# A nanobody against a cytokinin-activating enzyme

The target was cytokinin riboside 5'-monophosphate phosphoribohydrolase from Bacillota. The nanobody's site was a short beta strand, flanked by acidic loop residues, a tryptophan and two basic helix residues. Every structure and binding effect described here was predicted by computer rather than measured in a laboratory.

Target sequence: MKICVFGAASKTIDEKYITPVEDMGEYLARHGHSLVFGAGSTGEMGAASRGFKRGGGIIHGVVPRFFKENLDEFVNWDCDEMTLTETMRERKGIMEDLADAFIITPGGAGTFEEFFEVLTLKQLGRHRKPIAIYNIDGYYDHMIDAINYSIKTDFIKANCSQLFKVFDETQFDEMIDYIENDDMGNLTVKDLK

Starting nanobody: EVQLLESGGGEVQPGGSLRLSCAASGFTFTDYGMSWYRQAPGKQREWVSTILYDGFALYAESVKGRFTISRDNAKNTLYLQMSSLRAEDTAVYYCATTPKLVISKDAEGADYWGQGTLVTVKP

Here is the predicted structure of the unmutated complex.
């Protein structure tokens, strides 16, 4: 499967968030999966790509062309495949279209935006792909609480909780099983509105 | 109806230069990325360089600084300027197309292929 990994690019992230993502990348690659990501060379994106490369997996980076001029040092130009885009909006769309599943690793505002975008598209029936949150060291606990409160107050339909699944680092095998086997069951767009 | 015709191969001394050309027809040239690949005897085909419709280019590490890819969209022609040639550059060089915005280092990512032109760098 083509696995899209979202996550931070920051160089200053605690190694407790890095090591599990690097190990995840190696495991996925050795099990015949390939990576789709934003071609970041550092942080969680760097960790995912190092793991995939160590496992012998195909790496597909999606990056705006203007990064060559302005952000060259932050891009992994050694990806096996690269899609060059004009804009950041195109970059997200292409990553989402290429992917068979999404794994959300710890990240900042851009990662939150990417998660809610793929969640909203799934709610609207624009895709049926698995969405996993890799909640390392409870990083996403507060975001998950906000979603649960939105469900409790009926701003988000309760059935939308079935569109994604949360796993901590002790549930790695369950996360992989979810990614490989999820099919949404009998949920339809009408069930999610 | 898609045709890619390489030319400019030949024999050259170490440190020499060659310019390869690839004439394209049968498709909208600017809708594709253009690539050079090479295959040495007994080896797998390897990626050399790709250039996108607007001149954005990447190179394999082994040729960076020595080879320059270019394209003339008005003439539907792809070029590879090779300098400081070495014995390990001896190969059949292939012109290929890739999707418009894609750089694929795996040869299986290419849509159409030329027949190749031989470059021999003498010992």
């Amino acid at each position: 499967m083509k696995i899209c990994v979202f996550g931070a690019a920051s160089k200053t992230i605690d190694e407790k968030y890095i090591t599990p993502v690097e190990d995840m990348g190696e495991y996925l690659a050795r099990h015949g999966h390939s990576l789709v990501f934003g071609a970041g060379s550092t942080g969680e994106m760097g960790a995912a790509s190092r793991g995939f490369k160590r496992g012998g997996g195909i790496i597909h980076g999606v990056v705006p062309r203007f990064f060559k001029e302005n952000l060259d040092e932050f891009v992994n130009w050694d990806c096996d495949e690269m899609t060059l885009t004009e804009t950041m909006r195109e970059r997200k769309g292409i990553m989402e279209d290429l992917a068979d599943a999404f794994i959300i690793t710890p990240g900042g505002a851009g990662t939150f935006e990417e998660f809610f975008e793929v969640l909203t598209l799934k709610q609207l029936g624009r895709h049926r792909k698995p969405i996993a949150i890799y909640n390392i060291d409870g990083y996403y606990d507060h975001m998950i609480d906000a979603i649960n409160y939105s469900i409790k107050t009926d701003f988000i339909k309760a059935n939308c909780s079935q569109l994604f699944k949360v796993f901590d680092e002790t549930q790695f095998d369950e996360m992989i099983d979810y990614i490989e086997n999820d099919d949404m069951g009998n949920l339809t767009v009408k069930d999610l509105k | 109806e898609v045709q890619l015709l390489e030319s400019g191969g030949g024999e050259v001394q170490p440190g020499g230069s060659l310019r390869l050309s690839c004439a394209a027809s049968g498709f909208t040239f600017t809708d594709y990325g253009m690539s050079w690949y090479r295959q040495a005897p007994g080896k797998q085909r390897e990626w050399v360089s790709t250039i996108l419709y607007d001149g954005f280019a990447l190179y394999a590490e082994s040729v960076k600084g020595r080879f320059t890819i270019s394209r003339d969209n008005a003439k539907n022609t792809l070029y590879l300027q090779m300098s400081s040639l070495r014995a390990e550059d001896t190969a059949v060089y292939y012109c290929a197309t890739t999707p418009k915005l894609v750089i694929s280092k795996d040869a299986e990512g290419a849509d159409y292929w030329g027949q190749g032109t031989l470059v021999t760098v003498k010992p």

Residues are numbered sequentially along each chain, not by an antibody scheme. Each variant was built on and compared with the parent sequence, the best design up to that point.

## CDR3 along the strand, CDR2 beside it

Per the model, L101W/K105Y probably lowered affinity sharply. In the parent's CDR3, L101 and K105 formed backbone hydrogen bonds with target L84 and D80, and K105 also bonded to the backbone of target W77 and C79. The variant could not be placed reliably. An aromatic ring may be a poor substitute for lysine's flexible amine, but either mutation could have been responsible.

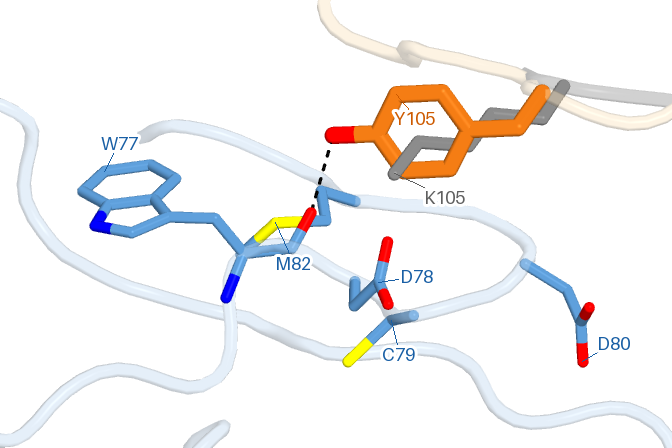
K105Y beside target W77, C79 and D80, with the old side chain gray, the new one orange and target residues blue. The close-ups each come from a single predicted structure, whose polar contacts are dashed; the discussion ignores those that don't recur across predictions.

Against the parent sequence, F56M/I103N was predicted to lose heavily on binding. F56 in CDR2 had rested against target K68, W77 and L84, while I103 touched L84 and paired with the backbone of target M82. No dependable pose emerged, perhaps because losing a ring and adding a polar amide disrupted the hydrophobic cover over L84.

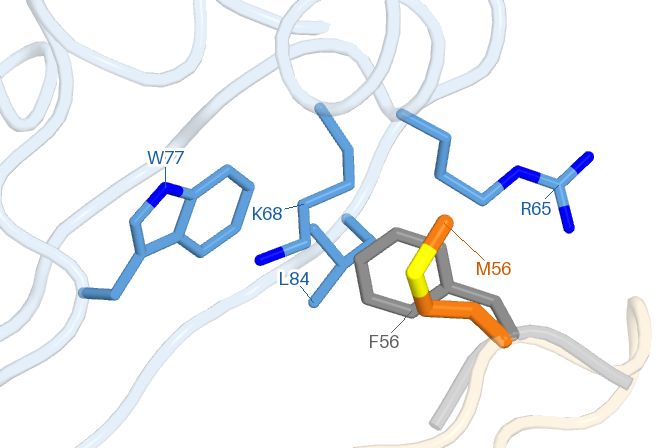
F56M, overlaid on the parent's pose, with target R65, K68, W77 and L84.

The Y53Q/D54Q/I103Y variant's modelled engagement with the target faded drastically. Y53 had hydrogen-bonded to target R65 and E86, and D54 had formed a salt bridge with R65. Neutral glutamine cannot replace that charge, and tyrosine at 103 may have crowded the strand, although the variant's position was too uncertain to tell.

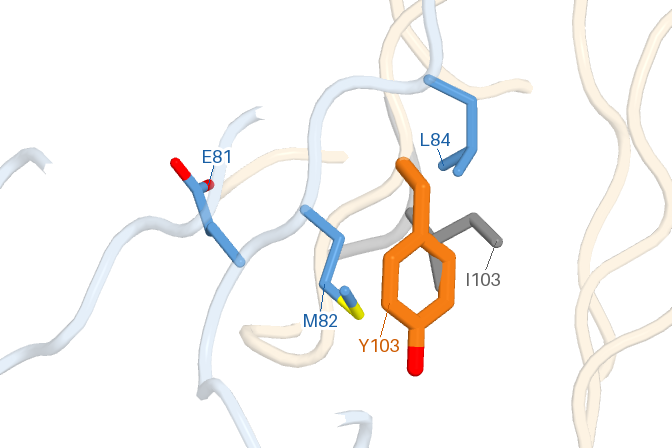
I103Y, overlaid on the parent's pose, with target E81, M82 and L84.

Owing to S104G, the predicted complex weakened. Serine had lain against target E81 and hydrogen-bonded to it. Glycine has no side chain and loosens the backbone, and either effect could explain why the variant found no clear binding mode.

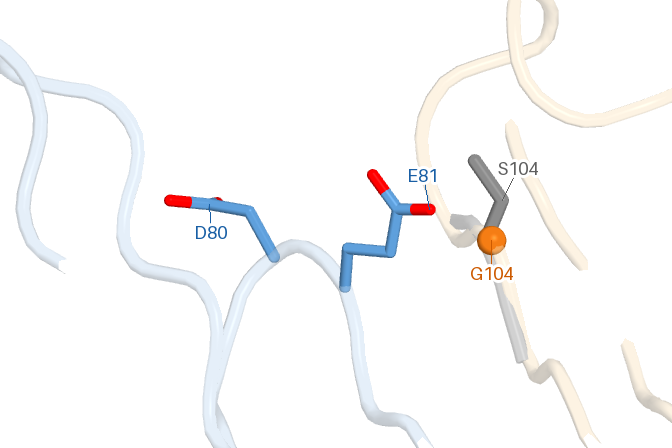
S104G beside target D80 and E81.

In simulations of the complex, L58Y was predicted to bind about as favorably as the parent sequence, and it was not kept. Leucine had touched target W77, whereas tyrosine touched target L84. Binder L101 gained packing against L84, but F56 lost its contacts and D106 came near the like charge of target E81. The gains and losses apparently cancelled.

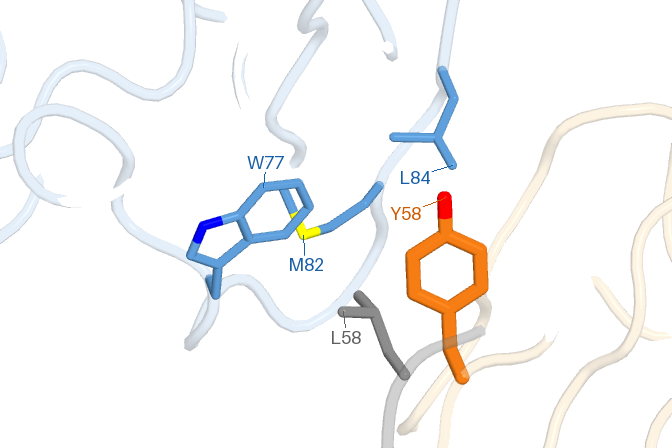
L58Y with target W77, M82 and L84.

According to the model, L101F/S104G probably cut affinity severely. It again removed serine's contacts with target E81, while enlarging the residue paired with target L84. The loss looked greater than for S104G alone, but without a trustworthy pose the contacts could not explain why.

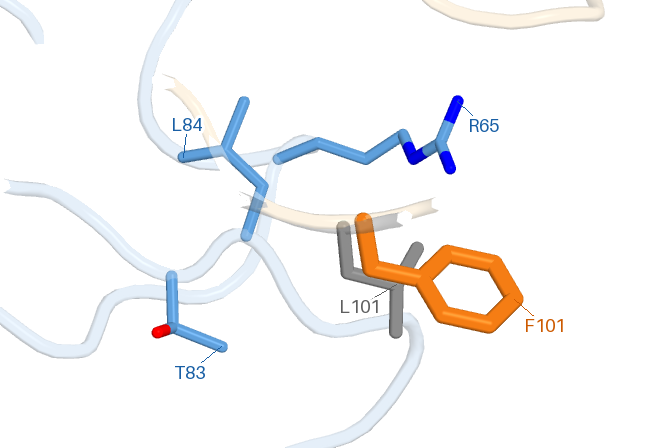
L101F near target R65, T83 and L84.

L101W/S104K/K105N likely lost to the parent by a wide margin in predicted binding. Lysine at 104 could in principle have paired with target E81, but no settled arrangement supported that. Asparagine at 105 may have been too short to reach the backbone of target W77 and C79, though the other mutations could also have contributed.

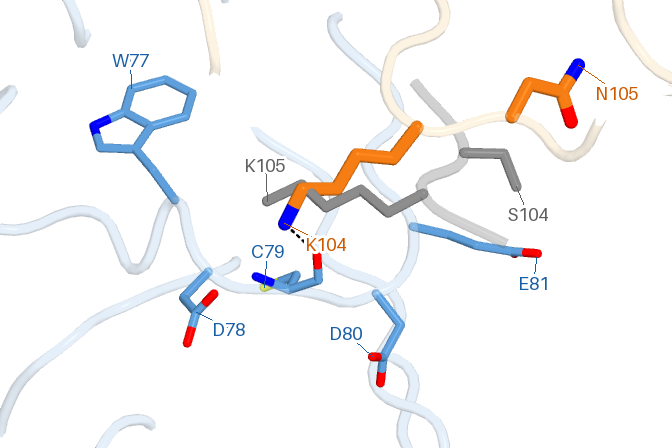
S104K and K105N along target W77 through E81.

## CDR2 at the target's basic residues

Computed engagement fell steeply for Y53L/F56S. Leucine lacks the hydroxyl of Y53, which had bonded to target R65 and E86, and serine is much smaller than the ring that had covered target K68, W77 and L84. Removing both aromatics plausibly left CDR2 too little surface, and the variant could not be positioned with confidence.

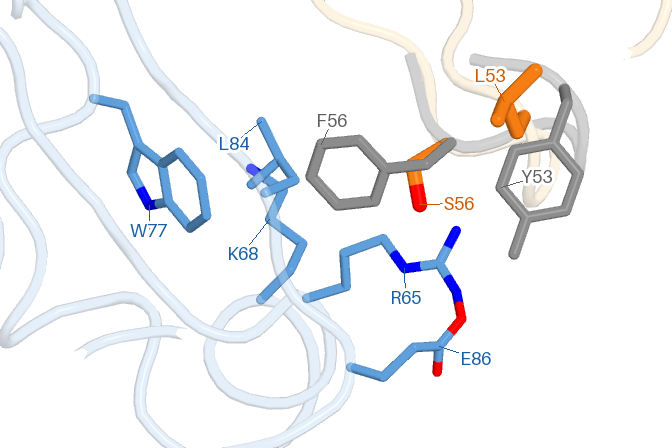
F56S and Y53L, overlaid on the parent's pose, with target R65, K68, W77, L84 and E86.

With Y53V/D54I/I103P, the modelled complex weakened. Two hydrocarbon side chains replaced the polar partners of target R65, and proline lacks the backbone NH available to I103 for pairing with target M82. The pose was unresolved, leaving it unclear why such harsh changes cost less than the earlier set at these positions.

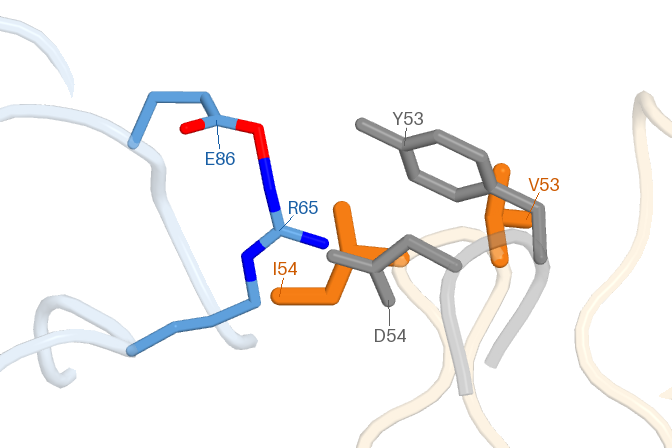
D54I and Y53V, overlaid on the parent's pose, with target R65 and E86.

## The strand and its neighboring side chains

In simulations, L101F/S104L/D106R was predicted to bind more favorably than the parent, and it became the new parent sequence. F101 kept the backbone bond to target L84, and L104 lay against target E81 without serine's hydrogen bond. D106 had only grazed target D80, whereas R106 contacted target I58 and D80 and formed a salt bridge with E81. Reversing the charge beside two acids was a plausible source of the gain, but no variant isolated it.

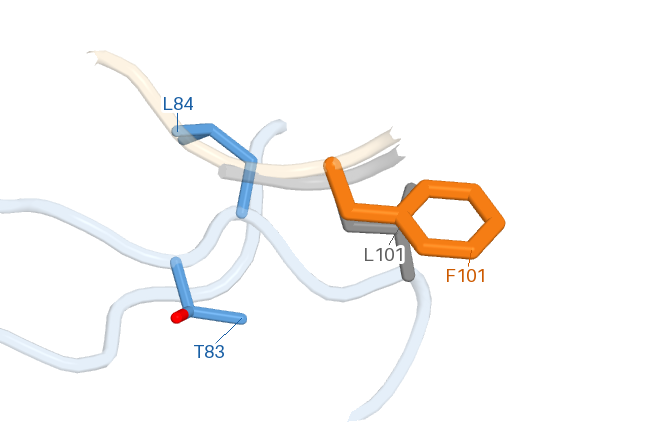
L101F beside target T83 and L84.

Per the model, F101W/I103K/R106E probably reduced affinity greatly. Glutamate replaced the salt-bridging arginine with a charge expected to repel target D80 and E81. Lysine put a charge where I103 had met hydrophobic target L84, and tryptophan added bulk nearby. No reliable pose was obtained, and these effects could not be separated.

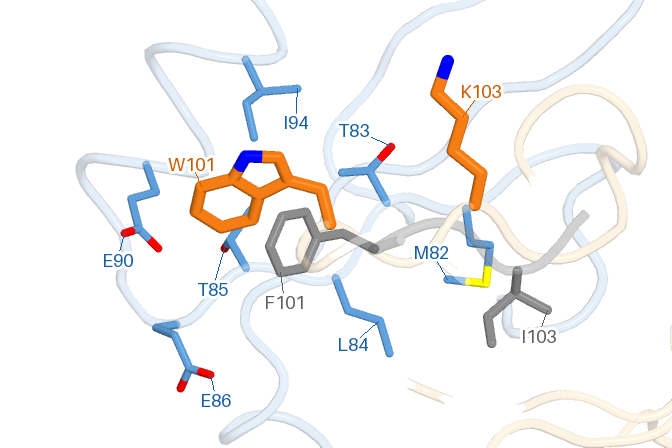
F101W and I103K with target residues including M82, T83, L84 and E86.

Against the parent, V102H/L104H likely lost on computed binding. The histidines preserved packing against target T83 and E81, respectively, and each added a hydrogen bond, while binder R106 lost its packing against target D80. Extra hydrogen bonds need not help, since polar groups must shed water to form them, and that cost may have applied here.

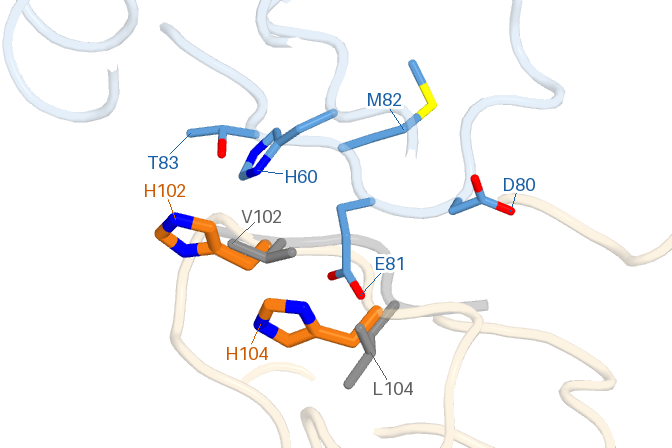
V102H and L104H with target H60, D80, E81 and T83.

The F56M variant's predicted engagement faded. In this parent, phenylalanine touched target R65, K68, W77 and L84, but methionine retained only K68 and L84. This single mutation suggested that a broad, flat ring spanned the patch better than a narrow, flexible chain.

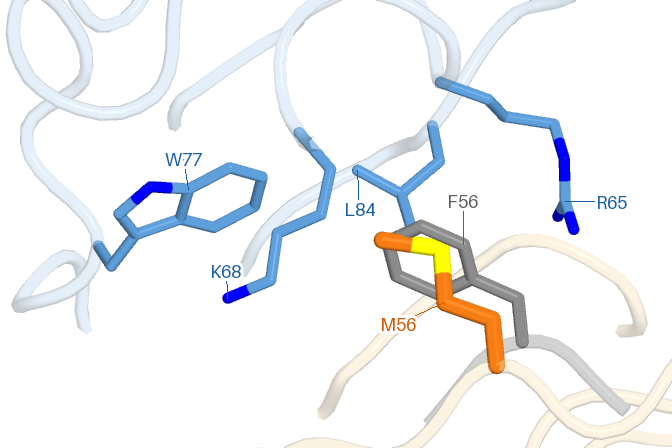
F56M among target R65, K68, W77 and L84.

## CDR3 from its flanks to its contact face

Owing to T98G/A107S, the modelled complex strengthened, and both mutations were carried forward. Neither position touched the target consistently, before or after. Elsewhere, binder R106 gained a backbone hydrogen bond with target D80, and I103 lost its packing against target L84. The loop may have settled differently, but direct contacts did not explain the gain.

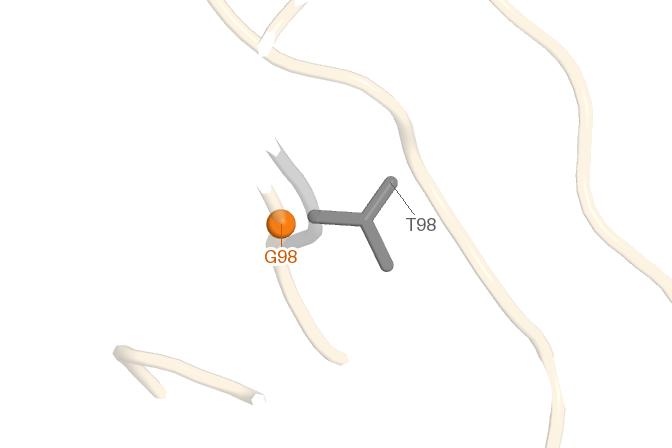
T98G, with no target residue near enough to be drawn.

In simulations, Y53Q/I103L was predicted to bind far less favorably than the new parent and had no well-defined pose. By then Y53 only brushed target R65, and I103 contributed a backbone bond to target M82 that leucine could also make. Those contacts hardly explained so large a loss, so one or both side chains may have helped shape their loops.

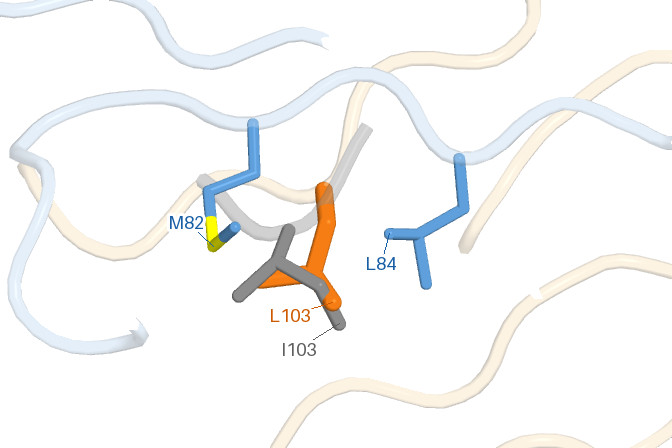
I103L beside target M82 and L84.

The model indicated that K105W probably lowered affinity drastically. Lysine had bonded to the backbone of target W77 and both paired with and leaned against target D80. This mutation alone left no convincing pose, suggesting that the target loop suited a slender, positive side chain better than a bulky ring.

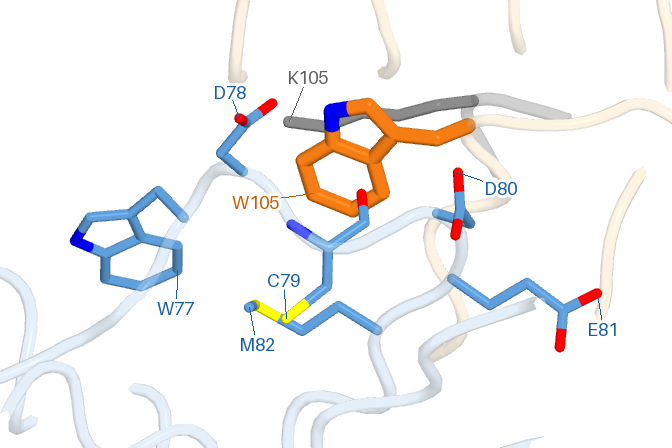
K105W beside target W77 through M82.

L104G/A110Q fell far behind the parent in predicted binding. Leucine's packing against target E81 dwindled to glancing contact with D80 and E81, and binder R106 lost its backbone bond with D80. Position 110 made no lasting contact in either form. The result echoed S104G, although an indirect effect of A110Q remained possible.

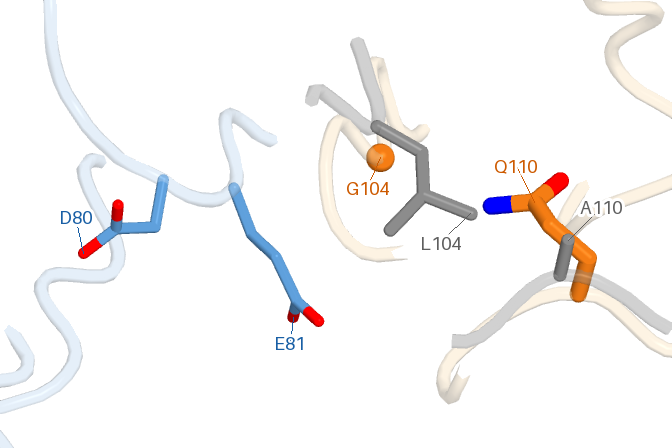
L104G and A110Q with target D80 and E81.

The F101N variant's computed engagement intensified, and the mutation was kept. Asparagine preserved the backbone bond with target L84 and added a hydrogen bond to target R65, although binder R106 lost its backbone bond with target D80. A small amide seemed to suit the neighboring arginine better than a nonpolar ring did.

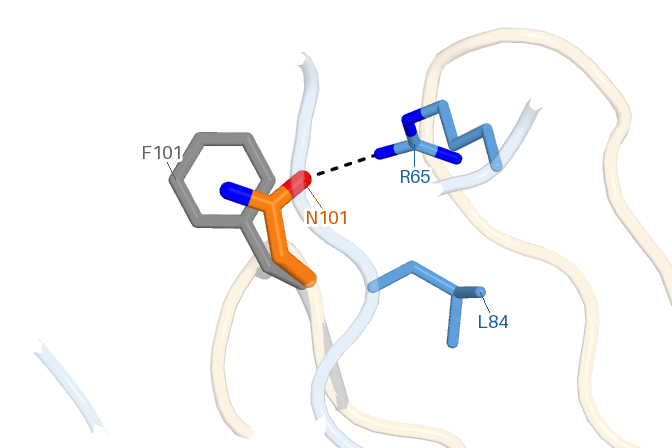
F101N with target R65 and L84.

## The interface as a whole

The best design combined T98G/L101N/S104L/D106R/A107S. It was predicted to bind far better than the starting nanobody, with a confidently modelled interface.

Final nanobody: EVQLLESGGGEVQPGGSLRLSCAASGFTFTDYGMSWYRQAPGKQREWVSTILYDGFALYAESVKGRFTISRDNAKNTLYLQMSSLRAEDTAVYYCATGPKNVILKRSEGADYWGQGTLVTVKP

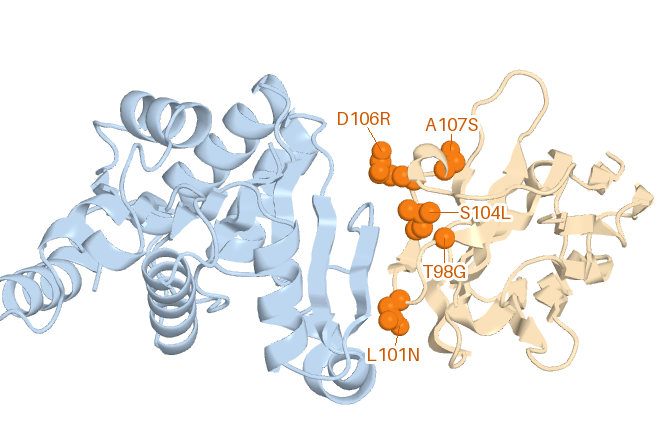
The final complex, with the target pale blue, the binder pale orange and side chains that differ from the start as orange spheres.

The predictions favored a CDR3 that paired its backbone with the target's, joining binder positions 101, 103 and 105 to target L84, M82 and D80. Along it they favored a small polar amide at 101 for target R65, isoleucine at 103, leucine at 104 against target E81, and lysine at 105 reaching the backbone of target W77. The best designs also carried valine at 102 against target T83 and arginine at 106 beside the target's acidic pair. In CDR2, the predictions favored an aromatic ring at 56, with D54 retained opposite target R65 and leucines at 52 and 58 covering target L84 and W77.

The clearest choices to avoid were glycine at 104, tryptophan at 105 and methionine at 56, each of which lowered predicted binding alone. Tryptophan at 101, glutamate at 106, histidines at 102 and 104, and replacements of Y53, D54 or I103 were also disfavored, but they were tried only in combinations, so their individual costs remained uncertain.